# Worked Problems: A Three-Helix Minibinder on an IS3/IS911-Family Transposase

## The target and its site

The target is a transposase of the IS3/IS911 family, from Bacillota; the sequence shown may be one domain of it. Transposases are enzymes that move segments of DNA from place to place.

Target sequence: MATKQTRYDEDFKKSIVALYHNGKTQTSLCQEYDISQTSLAKWIKQYSTVETDDGKVLTAKQIKEMQKRMAQLEEENLILKKSDCHIHATLSERLDAVYKLRFRHDIKTLCRVLNVNRSTYYKHFNSESAPRVRENLNIKRVILQIYSDYDKCLGAYKITYILSRDYGINISVGRVYRLMQSMSLPKMSTDKPCRVKHHDQGECDNHLHQEFNQKAPNLVWASDFTYIKVNGKWYYLCIVMDLFSRKIISWHIASNHDVTLTMSAFNKAYKSRHVQYGLIFHSDQGAEYTAFAFRNLLDSYNVVQSFSKKGYPFDNACCESFFKYLKKNRTNRRSYHTLEELRLDIFEYIENLYNNRLPHGAIGYKTPNELEAEYWDQHA

The binder is a chain of 66 residues that folds into three helices.

Starting design: MTLNEFVDKFFDEDGGLTDEQREEYRPKFISKLTRLNNAVNNDDEVSEDDLDFLDKVHEKRDKLMQ

The starting design meets the target along a stretch running from Arg102 to Asn126. This surface is rich in positive charge, with Arg102, Lys108, Arg118 and Lys123, and it also offers two aromatic rings, Phe103 and Tyr122. The binder faces it with several acidic residues, among them Glu48, Asp52, Asp55 and Asp62, and with nonpolar ones such as Val40 and Leu54.

All structures here are computer models, and each outcome is a judgment drawn from those models, not a laboratory measurement. Each step makes one or more replacements in the reference, meaning the best design so far. A variant becomes the new reference only if it is predicted to bind better.

## Helix 3 of the binder

**Problem.** Residue 59 of the binder lies in the second half of helix 3. Claim: the E59K variant and the reference bind the target about equally. True or false?

Solution. False; the variant is predicted to bind better, and Lys59 is carried forward. Glu59 has no steady partner on the target. Lys59 forms a salt bridge with the target's Asp106. The likely reason is charge: this spot faces an acidic residue, an exception on a mostly basic surface, so a positive side chain suits it where a negative one does not.

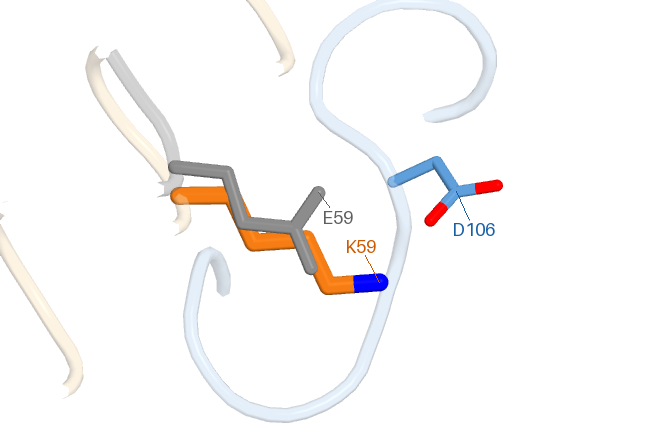
Close-up of E59K, with the old side chain in gray, the new one in orange and the target's Asp106 in blue. Each close-up shows one of several predicted models, with close polar atoms joined by dashes; the text follows the consensus of the predictions, so the two can differ.

**Problem.** Residue 51 sits near the start of helix 3. Might the L51F variant be expected to bind the target more poorly?

Solution. No; predicted binding is about the same, and the reference keeps Leu51. Leucine rests against the target's Arg118. The larger phenylalanine reaches Arg118, Ser119 and Tyr122, and the binder's Asp55 also comes into contact with Ile107. The contacts do not explain why this wider reach brings no predicted gain. It is a useful reminder that more contact need not mean tighter binding.

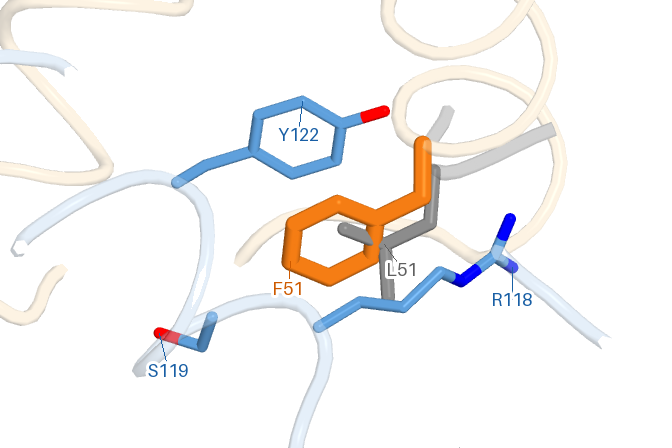
Close-up of L51F with the target's Arg118, Ser119 and Tyr122.

## The end of helix 2

**Problem.** Residue 40 lies near the end of helix 2, and residue 58 is in helix 3. In the computational model, does V40P+H58R tighten or loosen the complex with the target?

Solution. It loosens the modelled complex by a large margin, so Val40 and His58 stay. In the reference, Val40 lies against the target's Tyr122 and Lys123, and His58 also touches Tyr122. For the variant, the model finds no reliable placement on the target. Proline is a plausible culprit, since it disrupts helices, but the two replacements came together and their shares cannot be separated.

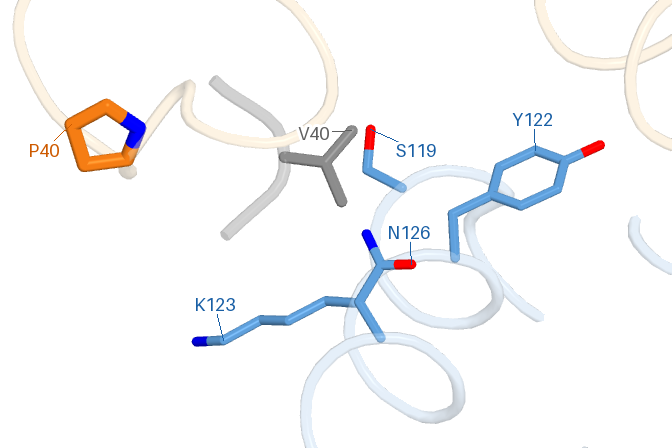
Close-up of V40P, laid onto the earlier design's pose, with the target's Ser119, Tyr122, Lys123 and Asn126.

**Problem.** This step returns to residue 40 and adds residue 48, at the start of helix 3. When you have a moment, I would like to know how the V40T+E48R variant compares with the reference in its predicted affinity for the target.

Solution. It falls far short of the reference in the prediction, and neither replacement is kept. Val40 had its nonpolar contact with Tyr122 and Lys123, while Glu48 had a salt bridge with the target's Arg118. The variant has no trustworthy pose. Arginine at 48 would set positive charge against positive charge, which may well contribute, though the more polar threonine could matter too.

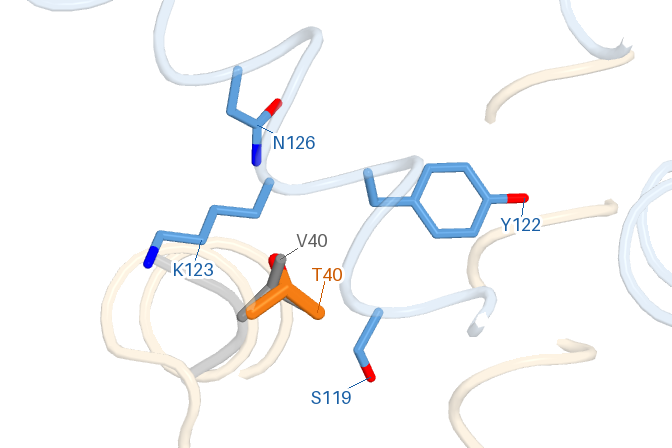
Close-up of V40T, laid onto the earlier design's pose, with the target's Ser119, Tyr122, Lys123 and Asn126.

**Problem.** Residue 37 sits one helical turn before residue 40. Claim: the N37V+V40I variant and the reference bind the target about equally. True or false?

Solution. False; the variant is predicted to bind far better, and Val37 and Ile40 both join the reference. Locally, little changes: residue 37 only grazes the target's Asn126 before and after, and residue 40 still sits on Tyr122 and Lys123. The larger change is a shift of the whole pose. The binder's Phe10, in helix 1, now touches the target's Asn296 and Asp299, and its backbone hydrogen-bonds to Asn296. Asp43 loses some of its contact with Lys123. The gain probably owes much to this second area of contact, but the pair cannot be split into separate credits.

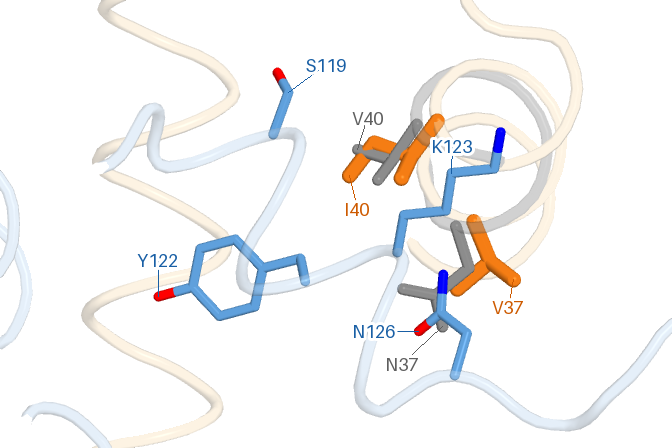
Close-up of N37V+V40I, with the old binder laid onto the new pose, and the target's Ser119, Tyr122, Lys123 and Asn126.

## Further along helix 3

**Problem.** Residue 64 is near the end of helix 3. Might the L64A variant be expected to bind the target more poorly?

Solution. Yes, much poorer binding is predicted, and Leu64 stays. In the reference, Leu64 nestles among the target's Met263, Phe292, Ala293, Asn296 and Leu297. Ala64 keeps no steady contact, the pose shifts, and Phe10 loses its hold on Asn296 and Asp299. Since this is a single replacement, the predicted loss traces to it: alanine is probably too small to fill the largely nonpolar space that leucine occupied.

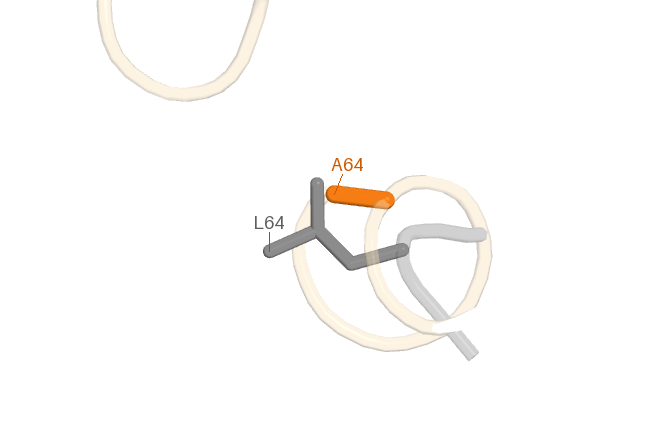
Close-up of L64A, with the old binder laid onto the new pose; no target residue is close enough to be drawn.

**Problem.** Residues 58 and 59 are neighbors in helix 3, and 59 is now lysine. In the computational model, does H58M+K59A tighten or loosen the complex with the target?

Solution. It loosens the modelled complex greatly, so His58 and Lys59 remain. Met58 still touches Tyr122, as His58 did. Ala59, being uncharged, gives up the salt bridge with the target's Asp106. The pose also moves: Phe10 leaves Ser300, Arg22 loses its salt bridge with Asp299, and Arg26 loses its hydrogen bond to the backbone of Asp299. The missing charge at 59 is the clearest local loss, yet a part played by methionine cannot be excluded.

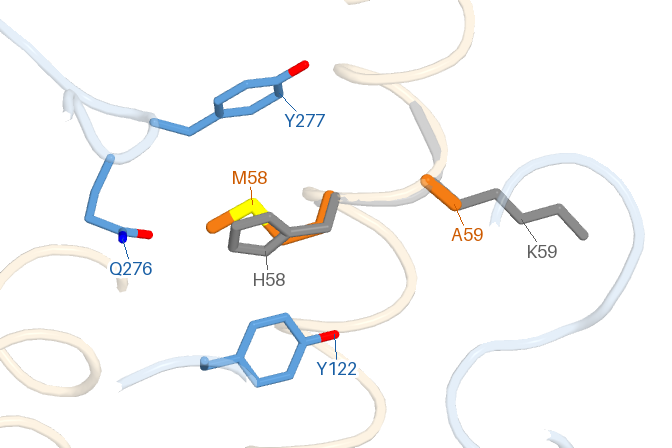
Close-up of H58M+K59A, with the old binder laid onto the new pose, and the target's Tyr122, Gln276 and Tyr277.

**Problem.** Residue 55 is midway along helix 3, and residue 64 is near its end. When you have a moment, I would like to know how the D55K+L64Y variant compares with the reference in its predicted affinity for the target.

Solution. It is predicted to be far weaker than the reference, which keeps Asp55 and Leu64. Asp55 forms a salt bridge with the target's Arg118 and hydrogen-bonds to Tyr122 through both its side chain and its backbone. Leu64 fills the space around Met263, Phe292 and Leu297. With both replaced, no dependable pose emerges. Lysine at 55 would probably repel Arg118, but tyrosine at 64 may be just as much to blame.

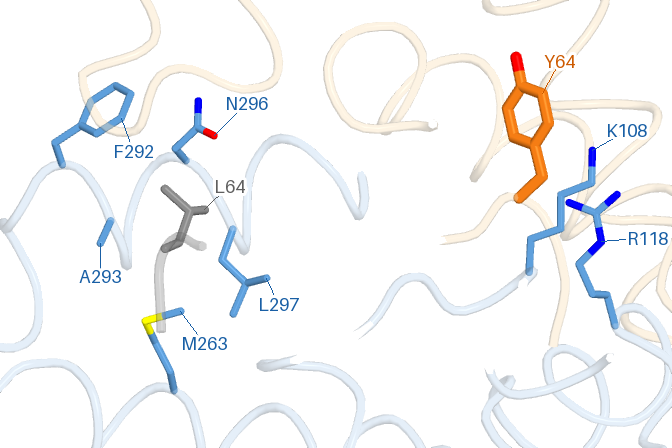
Close-up of L64Y, laid onto the earlier design's pose, with the target's Lys108, Arg118, Met263, Phe292, Ala293, Asn296 and Leu297.

**Problem.** Residue 52 is in the first half of helix 3. Claim: the D52K variant and the reference bind the target about equally. True or false?

Solution. False; the variant is predicted to bind far worse, and Asp52 stays. Asp52 forms salt bridges with two basic residues of the target, Lys108 and Arg118. With Lys52 the model cannot place the binder with any confidence. This replacement stands alone, and the likely reason is simple: it swaps attraction to two positive charges for repulsion.

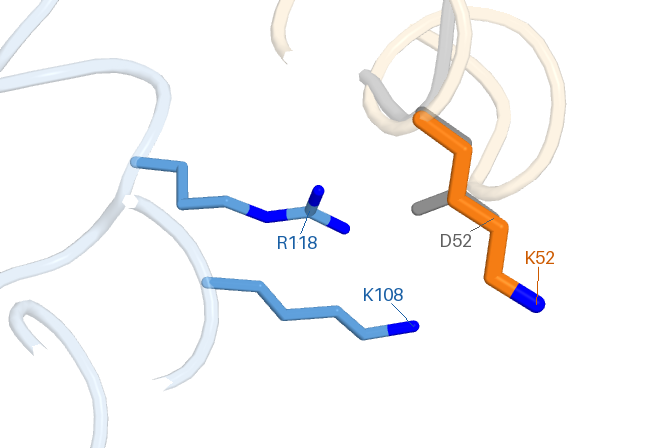
Close-up of D52K, laid onto the earlier design's pose, with the target's Lys108 and Arg118.

## Helix 2 and the loop that follows it

**Problem.** Residue 40, near the end of helix 2, is now isoleucine. Might the I40L variant be expected to bind the target more poorly?

Solution. Yes, far poorer binding is predicted, and Ile40 is retained. Ile40 lies against Tyr122 and Lys123, whereas Leu40 has no lasting contact with the target. Elsewhere, the binder's Leu64 loses touch with Asn296 and Met65 with Phe103. Leucine and isoleucine are equally nonpolar and contain the same atoms, so the difference presumably lies in how the side chain branches.

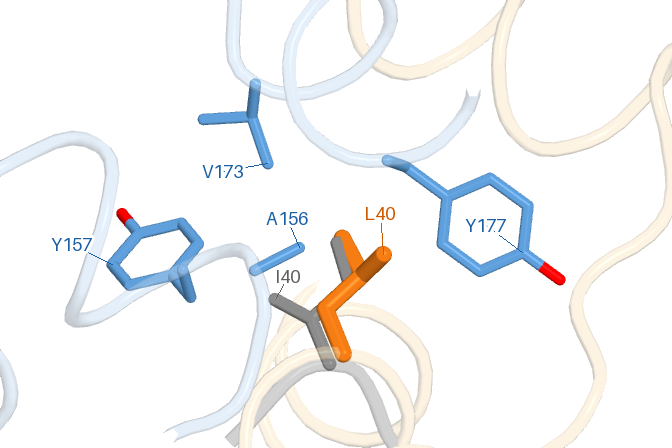
Close-up of I40L, with the old binder laid onto the new pose, and the target's Ala156, Tyr157, Val173 and Tyr177.

**Problem.** Residue 46 is in the loop between helices 2 and 3. In the computational model, does V46T tighten or loosen the complex with the target?

Solution. Neither; predicted binding is about the same, and the reference keeps Val46. Both side chains merely brush the target's Ser119, though Leu51 gains a contact with that serine. A position that makes so little contact probably has little say in binding, and threonine is close to valine in size.

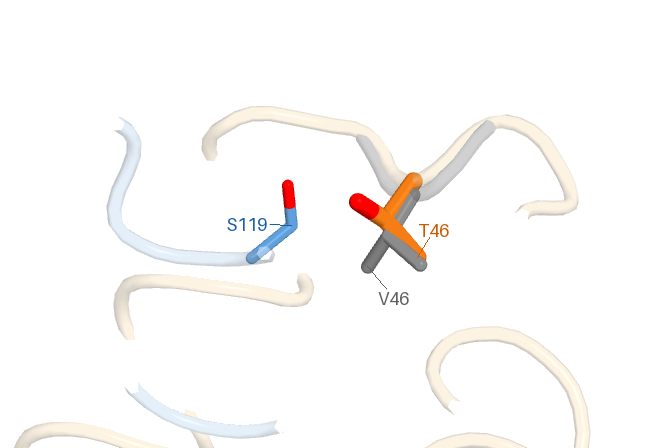
Close-up of V46T with the target's Ser119.

**Problem.** Residue 29 is in helix 2, and residue 43 is in the loop after it. When you have a moment, I would like to know how the F29I+D43G variant compares with the reference in its predicted affinity for the target.

Solution. It falls far below the reference in the prediction, and Phe29 and Asp43 stay. Phe29 touches the target's Ser300, and Asp43 forms a salt bridge with Lys123; neither Ile29 nor Gly43 keeps a steady contact. The pose shifts, and Phe10 loses Asn296 and Asp299. Glycine has no charge to offer Lys123, a probable part of the cost, but the loss of the aromatic ring at 29 is tied up with it.

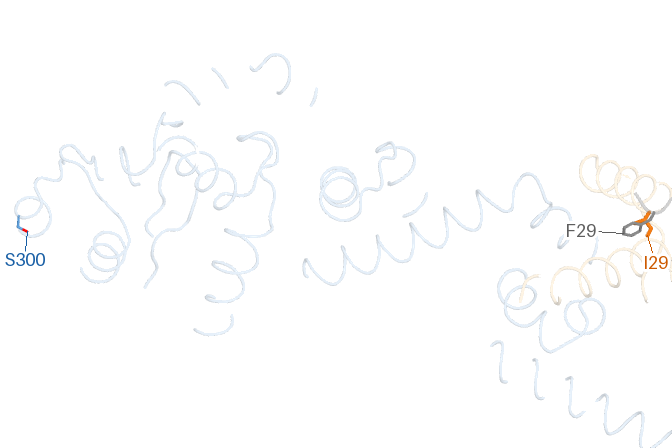
Close-up of F29I with the target's Ser300.

**Problem.** Residue 26 is in the first half of helix 2. Claim: the R26S variant and the reference bind the target about equally. True or false?

Solution. False; the variant is predicted to bind far worse, so Arg26 remains. Arg26 forms a salt bridge with the target's Asp299 and hydrogen-bonds to that residue's backbone and to Asn302. Ser26 makes no steady contact. The pose shifts, Phe10 loses Asn296 and Asp299, and the binder's first residues, Thr2 to Asn4, settle on Asn126 instead. Those new contacts evidently do not compensate in the model. Serine is short and uncharged, so it likely cannot stand in for arginine here.

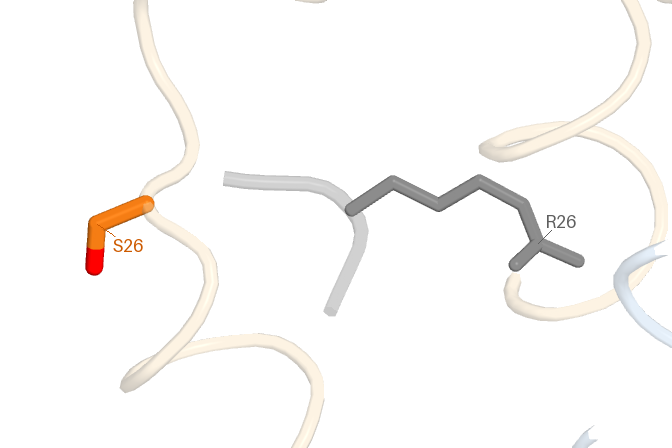
Close-up of R26S, with the old binder laid onto the new pose; no target residue is close enough to be drawn.

## Helix 1 and the start of helix 3

**Problem.** Residue 10 is in helix 1, and residue 48 opens helix 3. Might the F10L+E48F variant be expected to bind the target more poorly?

Solution. Yes, much poorer binding is predicted, and the reference keeps Phe10 and Glu48. Phe10 touches the target's Asn296, Asp299 and Ser300, and its backbone hydrogen-bonds to Asn296. Glu48 forms a salt bridge with Arg118. The variant yields no convincing pose. Phenylalanine at 48 cannot pair with Arg118's charge, which may explain part of the loss; how much belongs to leucine at 10 is unknown.

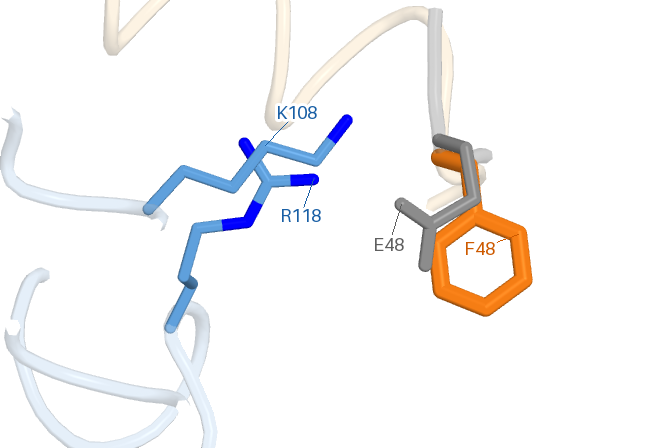
Close-up of E48F, laid onto the earlier design's pose, with the target's Lys108 and Arg118.

## The resulting design

The best design overall is the reference set by N37V+V40I, which also carries E59K. It is predicted to bind far better than the starting design.

Final design: MTLNEFVDKFFDEDGGLTDEQREEYRPKFISKLTRLVNAINNDDEVSEDDLDFLDKVHKKRDKLMQ

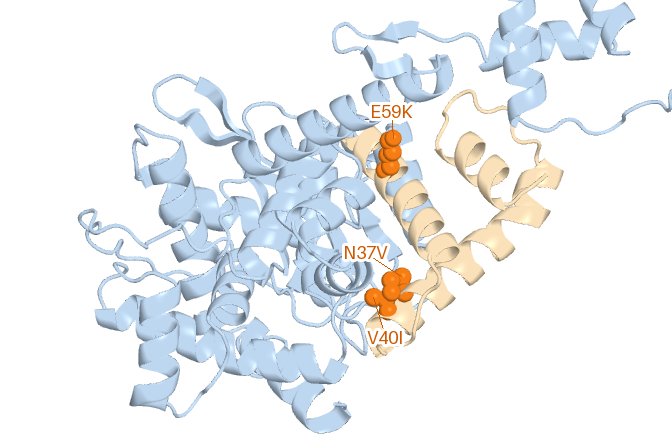
The whole final complex, with the target in pale blue, the binder in pale orange and the side chains that differ from the start as orange spheres.

## What this target wants from a binder

The predictions favor a binder that holds two areas at once. The first is the basic stretch around Lys108, Arg118 and Lys123, which calls for acidic side chains. The evidence is clearest at 52, where a lone change to lysine is very costly. Positions 43, 48 and 55 fit the same pattern, but they were changed only alongside other residues. Position 59 is the exception: it faces Asp106 and favors lysine over glutamate.

Between these charges, residue 40 meets Tyr122 and Lys123 and favors isoleucine. Leucine is clearly worse in the model, while proline and threonine did badly in mixed company.

The second area lies around Met263, Phe292, Asn296 and Asp299. Here the predictions favor leucine at 64, with alanine too small, and arginine at 26 to pair with Asp299. Phenylalanine at 10 and 29 looks worth keeping, though neither was tested alone. Arg61 and Asp62 also make polar contacts in the final model, with Ser300 and Arg102 among others, but they were never varied.

Positions 46 and 51 tolerate the changes tried. What to avoid, above all, is positive charge facing the basic stretch, and the loss of side chains that anchor the second area.